# Binding the SH3b domain-containing protein of the Bacillus cereus group

A tryptophan on a target loop was the landmark of this site, which also included two consecutive tyrosines on another loop. The target was an SH3b domain-containing protein from the Bacillus cereus group, and the binders were variants of an 84-residue helical minibinder. Nothing was measured: the structures were predicted, and every judgment about binding was drawn from them.

Target sequence: MWTHKDITYKLGGTDHEDPLDYLKSHGVSESKFRTDVLKAYNGHSVTVEAKPQPSESVTEASGVAYIDGFNVNLRSGPSTSNVVIRQLEKGESYKVWGKLGNWLNLGGNQWIYHDSSYIRYNSGKDESIIGKRVESKVNSLNYYNRPTWNKSYAAGTVDTGLGFTIIDKISVNGSPQYKVKNSRGNVFYITASLYYVQVK

Starting binder: QPLPPVPELIENARRLLRRVRAAGGDSEKVVELFHSQEFDGLFLGMKQRFPKAYEKAAQRMADNMSAEQLEAELRRMLAELERQ

At the start, binder helix 2 lay against the target's Trp149, Ser175 and Tyr196, while helices 3 and 4 met its Tyr195. Each step was compared with the baseline, the best design up to that point. All mutations were in the binder.

## Helices 1 and 2

The first step changed phenylalanine 34 to alanine, removing a helix 2 ring that rested on the target's Tyr196. Predicted binding was stronger, and the variant became the baseline. Ala34 only grazed Tyr196, and the binder shifted on the target. The bulky ring may have kept it from settling into a better position.

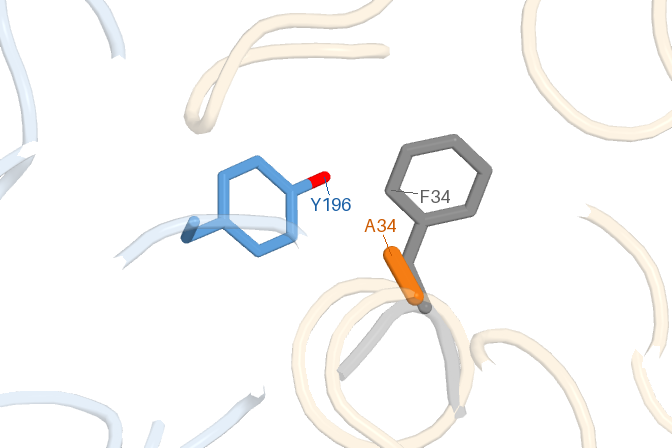
Phenylalanine 34 (gray, overlaid on the new pose) to alanine (orange), with the target's Tyr196 in blue. Here and below, any dashes link polar atoms that lie close in one sampled model; a bond that most other predictions lack is treated as absent in the text.

Next came glutamate 11 to tyrosine, at a helix 1 position with no consistent target contact. This variant outperformed the baseline in silico and replaced it. Tyr11 made no lasting contact either, so the interface did not explain the gain.

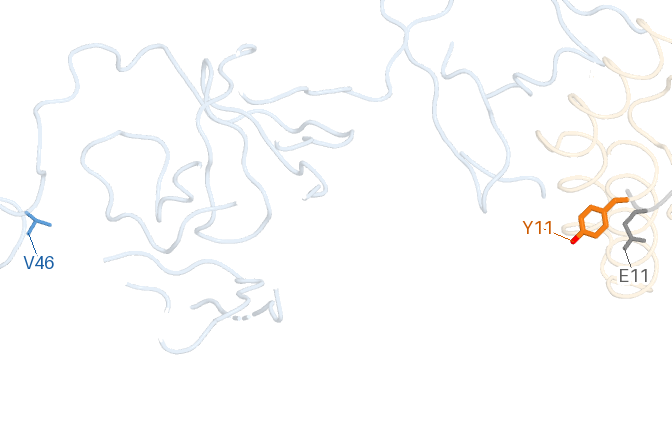
Glutamate 11 to tyrosine, shown with the target's Val46.

## Helix 2 along Trp149 and Tyr196

Alanine 34 to valine enlarged a side chain that only brushed the target's Ser193 and Tyr196. By the model, the variant was far less likely to bind, and alanine stayed. The binder could not be placed reliably on the target. Valine branches close to the backbone and is less suited to helices than alanine, so it may have crowded or distorted this part of helix 2.

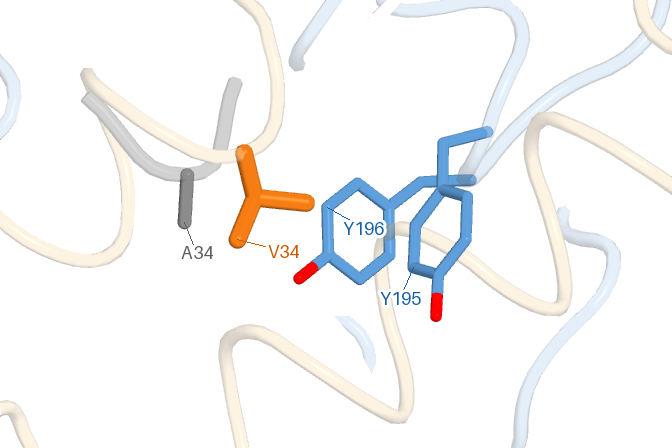
Alanine 34 to valine, overlaid on the earlier pose, with the target's Tyr195 and Tyr196.

The following step changed valine 31 to aspartate, where the valine had nestled against the target's Trp149 and Lys151. Predicted binding was weaker, so the mutation was dropped. Asp31 formed a salt bridge with Lys151 but no longer covered Trp149, and the binder's Glu32 traded its side-chain contacts with the target's Ser175 for a hydrogen bond to Asn173. The charge pair probably could not repay the loss of nonpolar contact with the tryptophan.

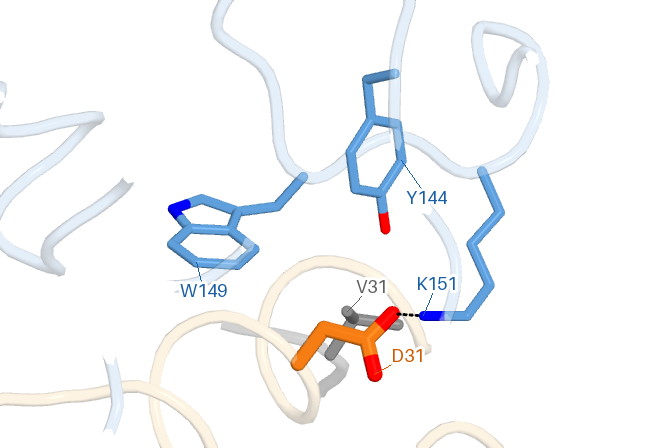
Valine 31 to aspartate, with the target's Tyr144, Trp149 and Lys151.

Alanine 34 to arginine put a long, positive side chain in place of the methyl group near the target's Ser193 and Tyr196. The variant underperformed in silico and was set aside. The binder moved, and Arg34 lay close to the target's Lys151, where like charges would repel. Alanine had thus beaten three larger residues, suggesting limited room, although size alone could not explain why valine fared worse than arginine.

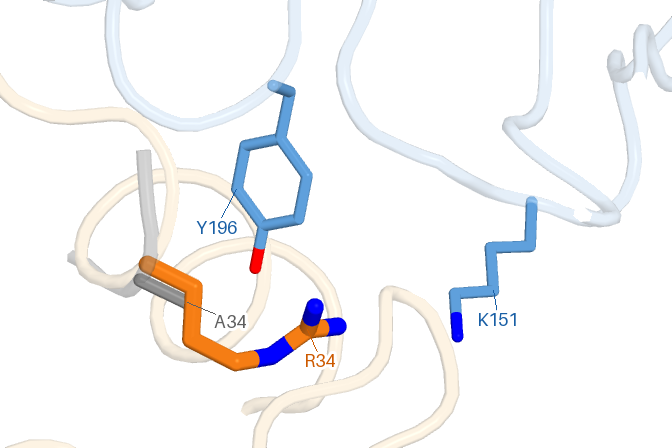
Alanine 34 to arginine, with the old binder overlaid on the new pose beside the target's Lys151 and Tyr196.

Glutamate 32 to aspartate shortened a residue that lay against the target's Trp149 and Ser175 and hydrogen-bonded to that serine through both backbone and side chain. The result was expected to be a much weaker binder and was not kept. No dependable binding arrangement emerged. Since the charge was unchanged, lost reach was a likely cause, perhaps compounded by aspartate's lower tendency to form helices.

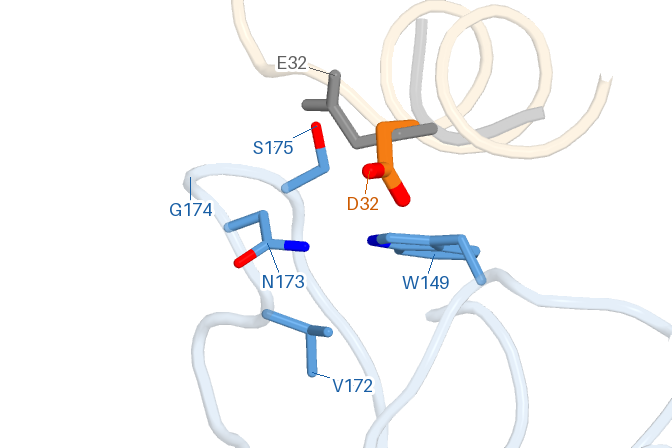
Glutamate 32 to aspartate, overlaid on the earlier pose, with the target's Trp149 and Val172 through Ser175.

Another step changed histidine 35 to glutamine. The histidine had sat among the target's Trp149, Thr191 and Tyr196, with a hydrogen bond to Thr191. Predicted binding was far weaker, and histidine was retained. The variant's position on the target was uncertain. Glutamine can also form hydrogen bonds, so the missing feature may have been a flat ring able to meet both aromatic residues while aiming a nitrogen at the threonine.

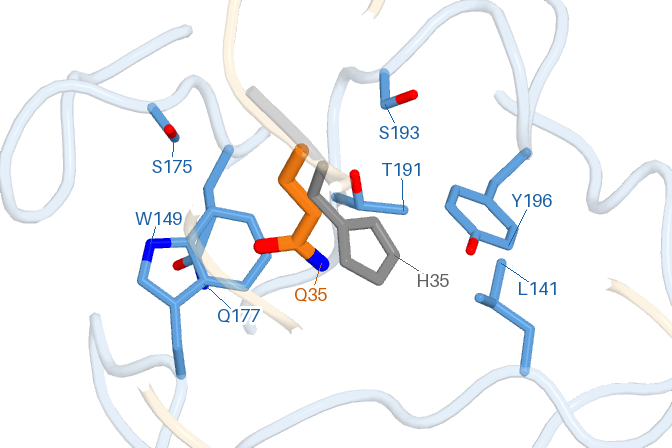
Histidine 35 to glutamine, overlaid on the earlier pose, with target residues including Trp149, Thr191 and Tyr196.

## Around the Thr148 to Lys151 loop

One step combined asparagine 12 to isoleucine with glutamate 28 to aspartate. Asn12, in helix 1, had no regular target partner, whereas Glu28, in helix 2, hydrogen-bonded to the target's Thr148 and leaned on Trp149 and Asn150. The pair underperformed the baseline in silico, and neither mutation was kept.

Ile12 found no partner, and Asp28 held only Asn150, now with a hydrogen bond. The binder's Val31 lost the target's Lys151, and the side chain of its Glu32 turned from Ser175 to Asn173. The shorter acid plausibly could not span the loop, but its effect was not separated from that of Ile12.

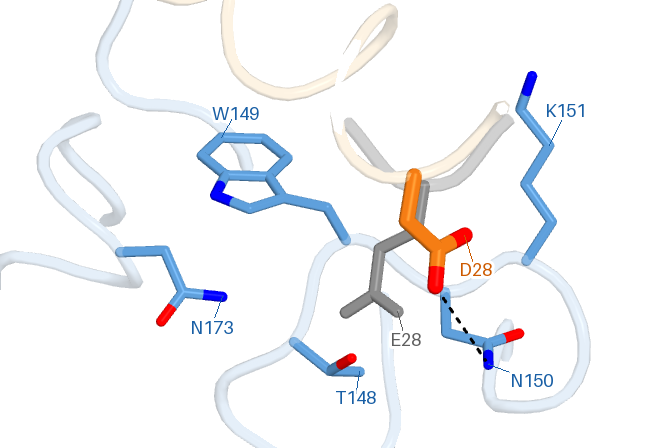
Glutamate 28 to aspartate, with the target's Thr148 through Lys151 and Asn173.

In a binder loop, asparagine 64 to serine was paired with methionine 65 to phenylalanine. Asn64 had hydrogen-bonded to the target's Lys151, and Met65 had lightly touched Tyr195 and Tyr196. The model rated this variant much less likely to bind, so the baseline stood.

Ser64 had no persistent contact, while the Phe65 backbone bonded to Lys151. In the shifted complex, the binder's Ala34 and Gln59 gained hydrogen bonds to the target's Tyr196 and Asn139, and its Asp63 lost the target's Leu141 and Asn142. These exchanges did not clearly explain the decline, and neither mutation could be blamed alone.

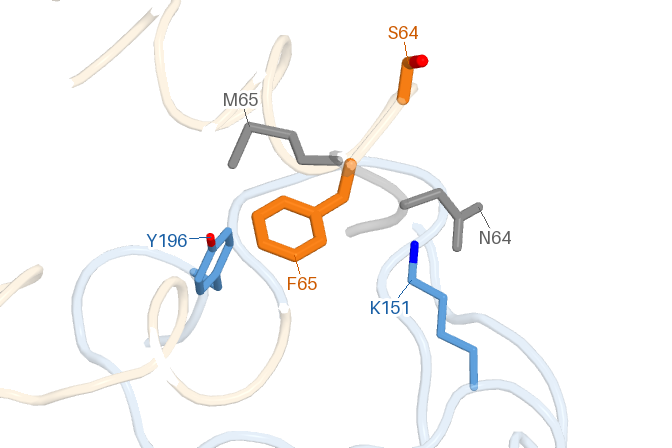
Asparagine 64 to serine and methionine 65 to phenylalanine, with the old binder overlaid on the new pose beside the target's Lys151 and Tyr196.

Glutamate 28 to asparagine removed both length and charge from the side chain spanning the target's Thr148, Trp149 and Asn150. Predicted binding became much weaker, and Glu28 remained. The prediction offered no trustworthy placement from which to read contacts. Both shorter replacements had now appeared in losing variants, which suggested that reach mattered. The milder loss with aspartate hinted at a role for charge, though that variant also carried Ile12.

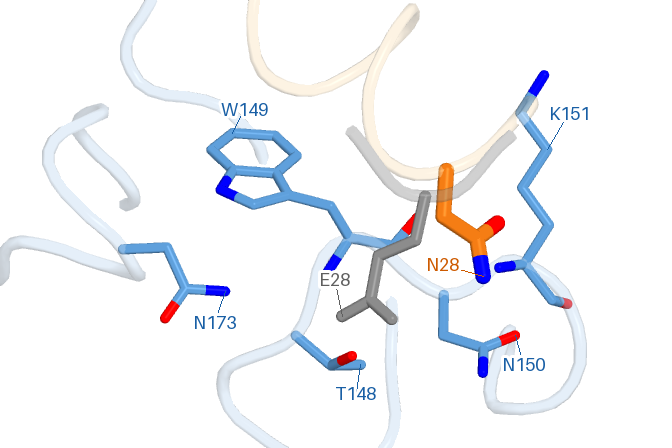
Glutamate 28 to asparagine, overlaid on the earlier pose, with the target's Thr148 through Lys151 and Asn173.

## Helix 3 along Leu194 and Tyr195

Aspartate 40 to histidine replaced a residue that touched the target's Ser193 and Leu194, hydrogen-bonding to the serine and to the leucine's backbone. The variant outperformed the baseline in silico by a wide margin and took its place.

His40 lay against Leu194 and Tyr195, and the binder repositioned. Its Ala34 backbone bonded to the target's Tyr196, its Gln59 reached Val138 and the Asn139 backbone, and its Asp63 let go of Leu141 and Asn142. Similar exchanges had accompanied the losing mutations at positions 64 and 65, so the ring's fit against leucine and tyrosine seemed the better explanation.

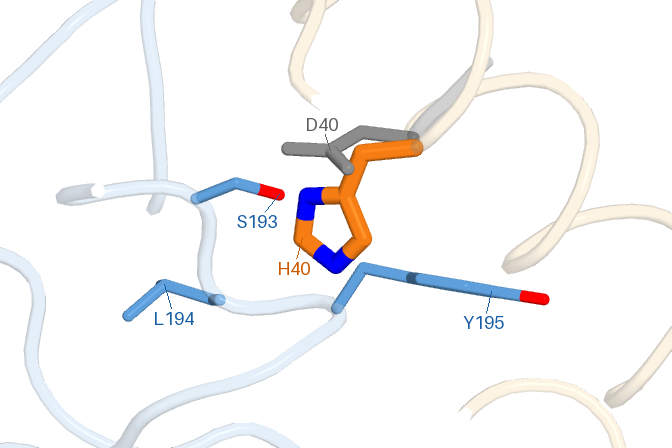
Aspartate 40 to histidine, with the old binder overlaid on the new pose beside the target's Ser193, Leu194 and Tyr195.

Histidine 40 to serine then put a small polar group where the ring had met the target's Leu194 and Tyr195. This was expected to be a weaker binder, and His40 was carried forward. The binder shifted, with Ser40 scarcely reaching Ser193, Leu194 or Tyr195. Like aspartate, serine probably offered too little surface to cover this patch.

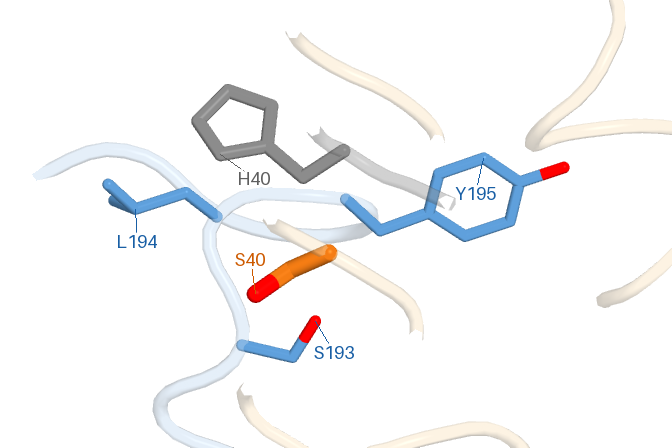
Histidine 40 to serine, with the target's Ser193, Leu194 and Tyr195.

Phenylalanine 43 to glycine removed a side chain that pressed on the target's Tyr195. By the model, the variant was more likely to bind, and it became the baseline. Gly43 hardly touched the tyrosine. As the binder moved, its Ala58 gained contact with the target's Tyr196, while its Ala57 and Met61 lost contacts with Tyr195. As at position 34, a large ring may have obstructed a better overall fit.

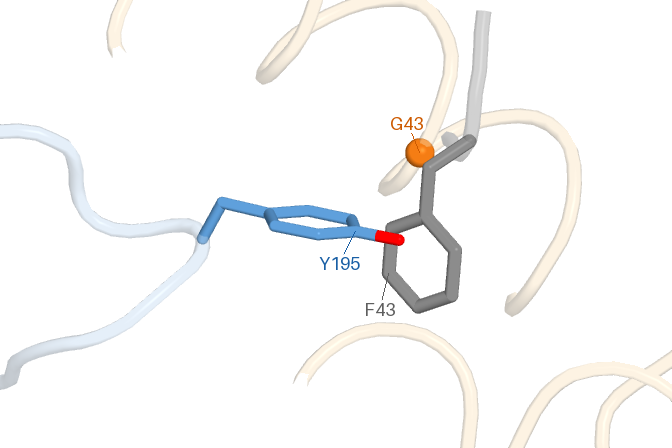
Phenylalanine 43 to glycine, with the target's Tyr195.

## Ser175 and the tyrosine pair

Glutamate 32 to glutamine came together with glycine 43 to alanine. Glu32 had contacted the target's Trp149 and hydrogen-bonded to Ser175, while Gly43 had only skimmed Tyr195. Predicted binding was stronger, and both mutations entered the baseline.

Gln32 kept the glutamate's contacts and added the target's Asn173, including a hydrogen bond to its backbone. Ala43 rested on Tyr195. With a shift in position came hydrogen bonds from the binder's Ser36 to Ser175, and from its His40 and Ala58 to Tyr195. Glutamine has glutamate's reach but can also donate hydrogen bonds, and alanine supports a helix better than glycine. Either mutation, or both, could have been responsible.

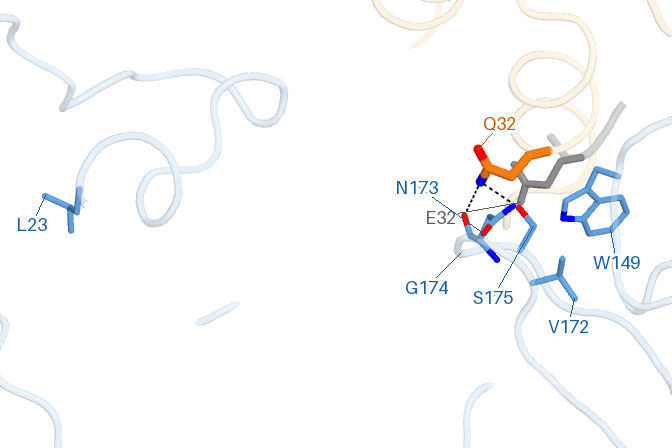
Glutamate 32 to glutamine, with target residues including Trp149, Asn173 and Ser175.

In helix 4, methionine 61 to phenylalanine replaced a flexible side chain lying against the target's Tyr196. The variant underperformed badly in silico and was discarded. Phe61 met Tyr195 instead, and the binder's Ala58 lost its hold on both tyrosines as the complex rearranged. The binder's Gln37, Tyr54 and Asp63 gained contacts with the target's Pro176, Tyr195 and Leu141, respectively. The rigid ring probably displaced helix 4 at a cost these additions could not offset.

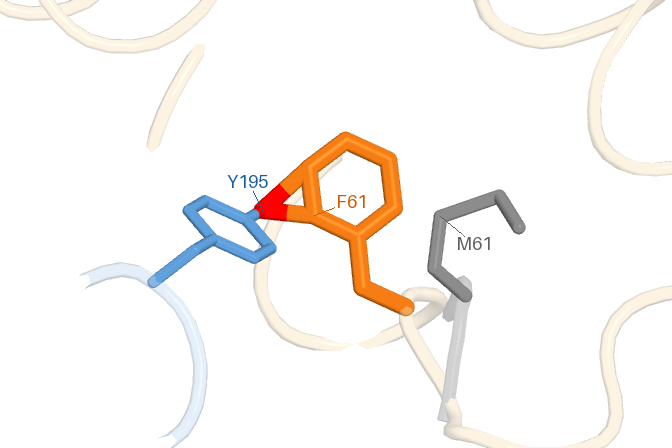
Methionine 61 to phenylalanine, with the old binder overlaid on the new pose beside the target's Tyr195.

## The whole interface

The best design differed from the start by Tyr11, Gln32, Ala34, His40 and Ala43. Its predicted binding was far stronger than the starting design's, and its interface was modelled with confidence.

Best binder: QPLPPVPELIYNARRLLRRVRAAGGDSEKVVQLAHSQEFHGLALGMKQRFPKAYEKAAQRMADNMSAEQLEAELRRMLAELERQ

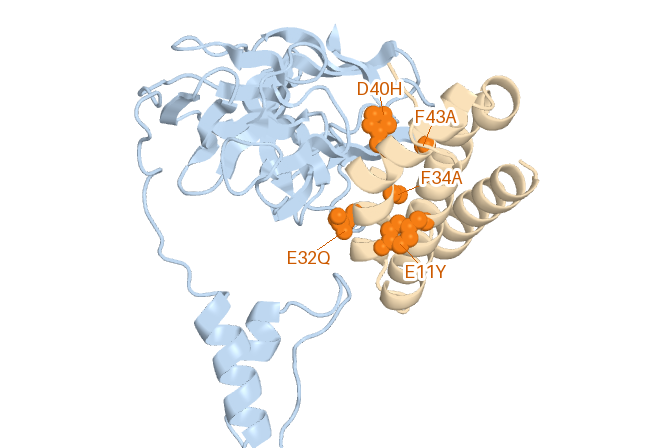
The whole final complex, with the target in pale blue, the binder in pale orange and the side chains that differ from the start as orange spheres.

Around the target's Trp149, the predictions favored four residues of binder helix 2: a long acidic glutamate at 28, a nonpolar valine at 31, a glutamine or glutamate long enough to reach Ser175 at 32, and a histidine bonded to Thr191 at 35. Around the target's Leu194, Tyr195 and Tyr196, they favored a histidine ring at binder position 40, alanine at 34, alanine or glycine at 43, and a flexible methionine at 61, with Ala58 close against both tyrosines. Tyrosine at 11 was preferred for no evident reason.

By the same predictions, the changes to avoid were shorter side chains at 28 or 32, aspartate at 31, loss of the ring at 35 or 40, branching or bulk at 34, and phenylalanine at 43 or 61. Although the site was rich in aromatic residues, its tyrosines were generally better matched in silico by small or flexible side chains than by phenylalanine.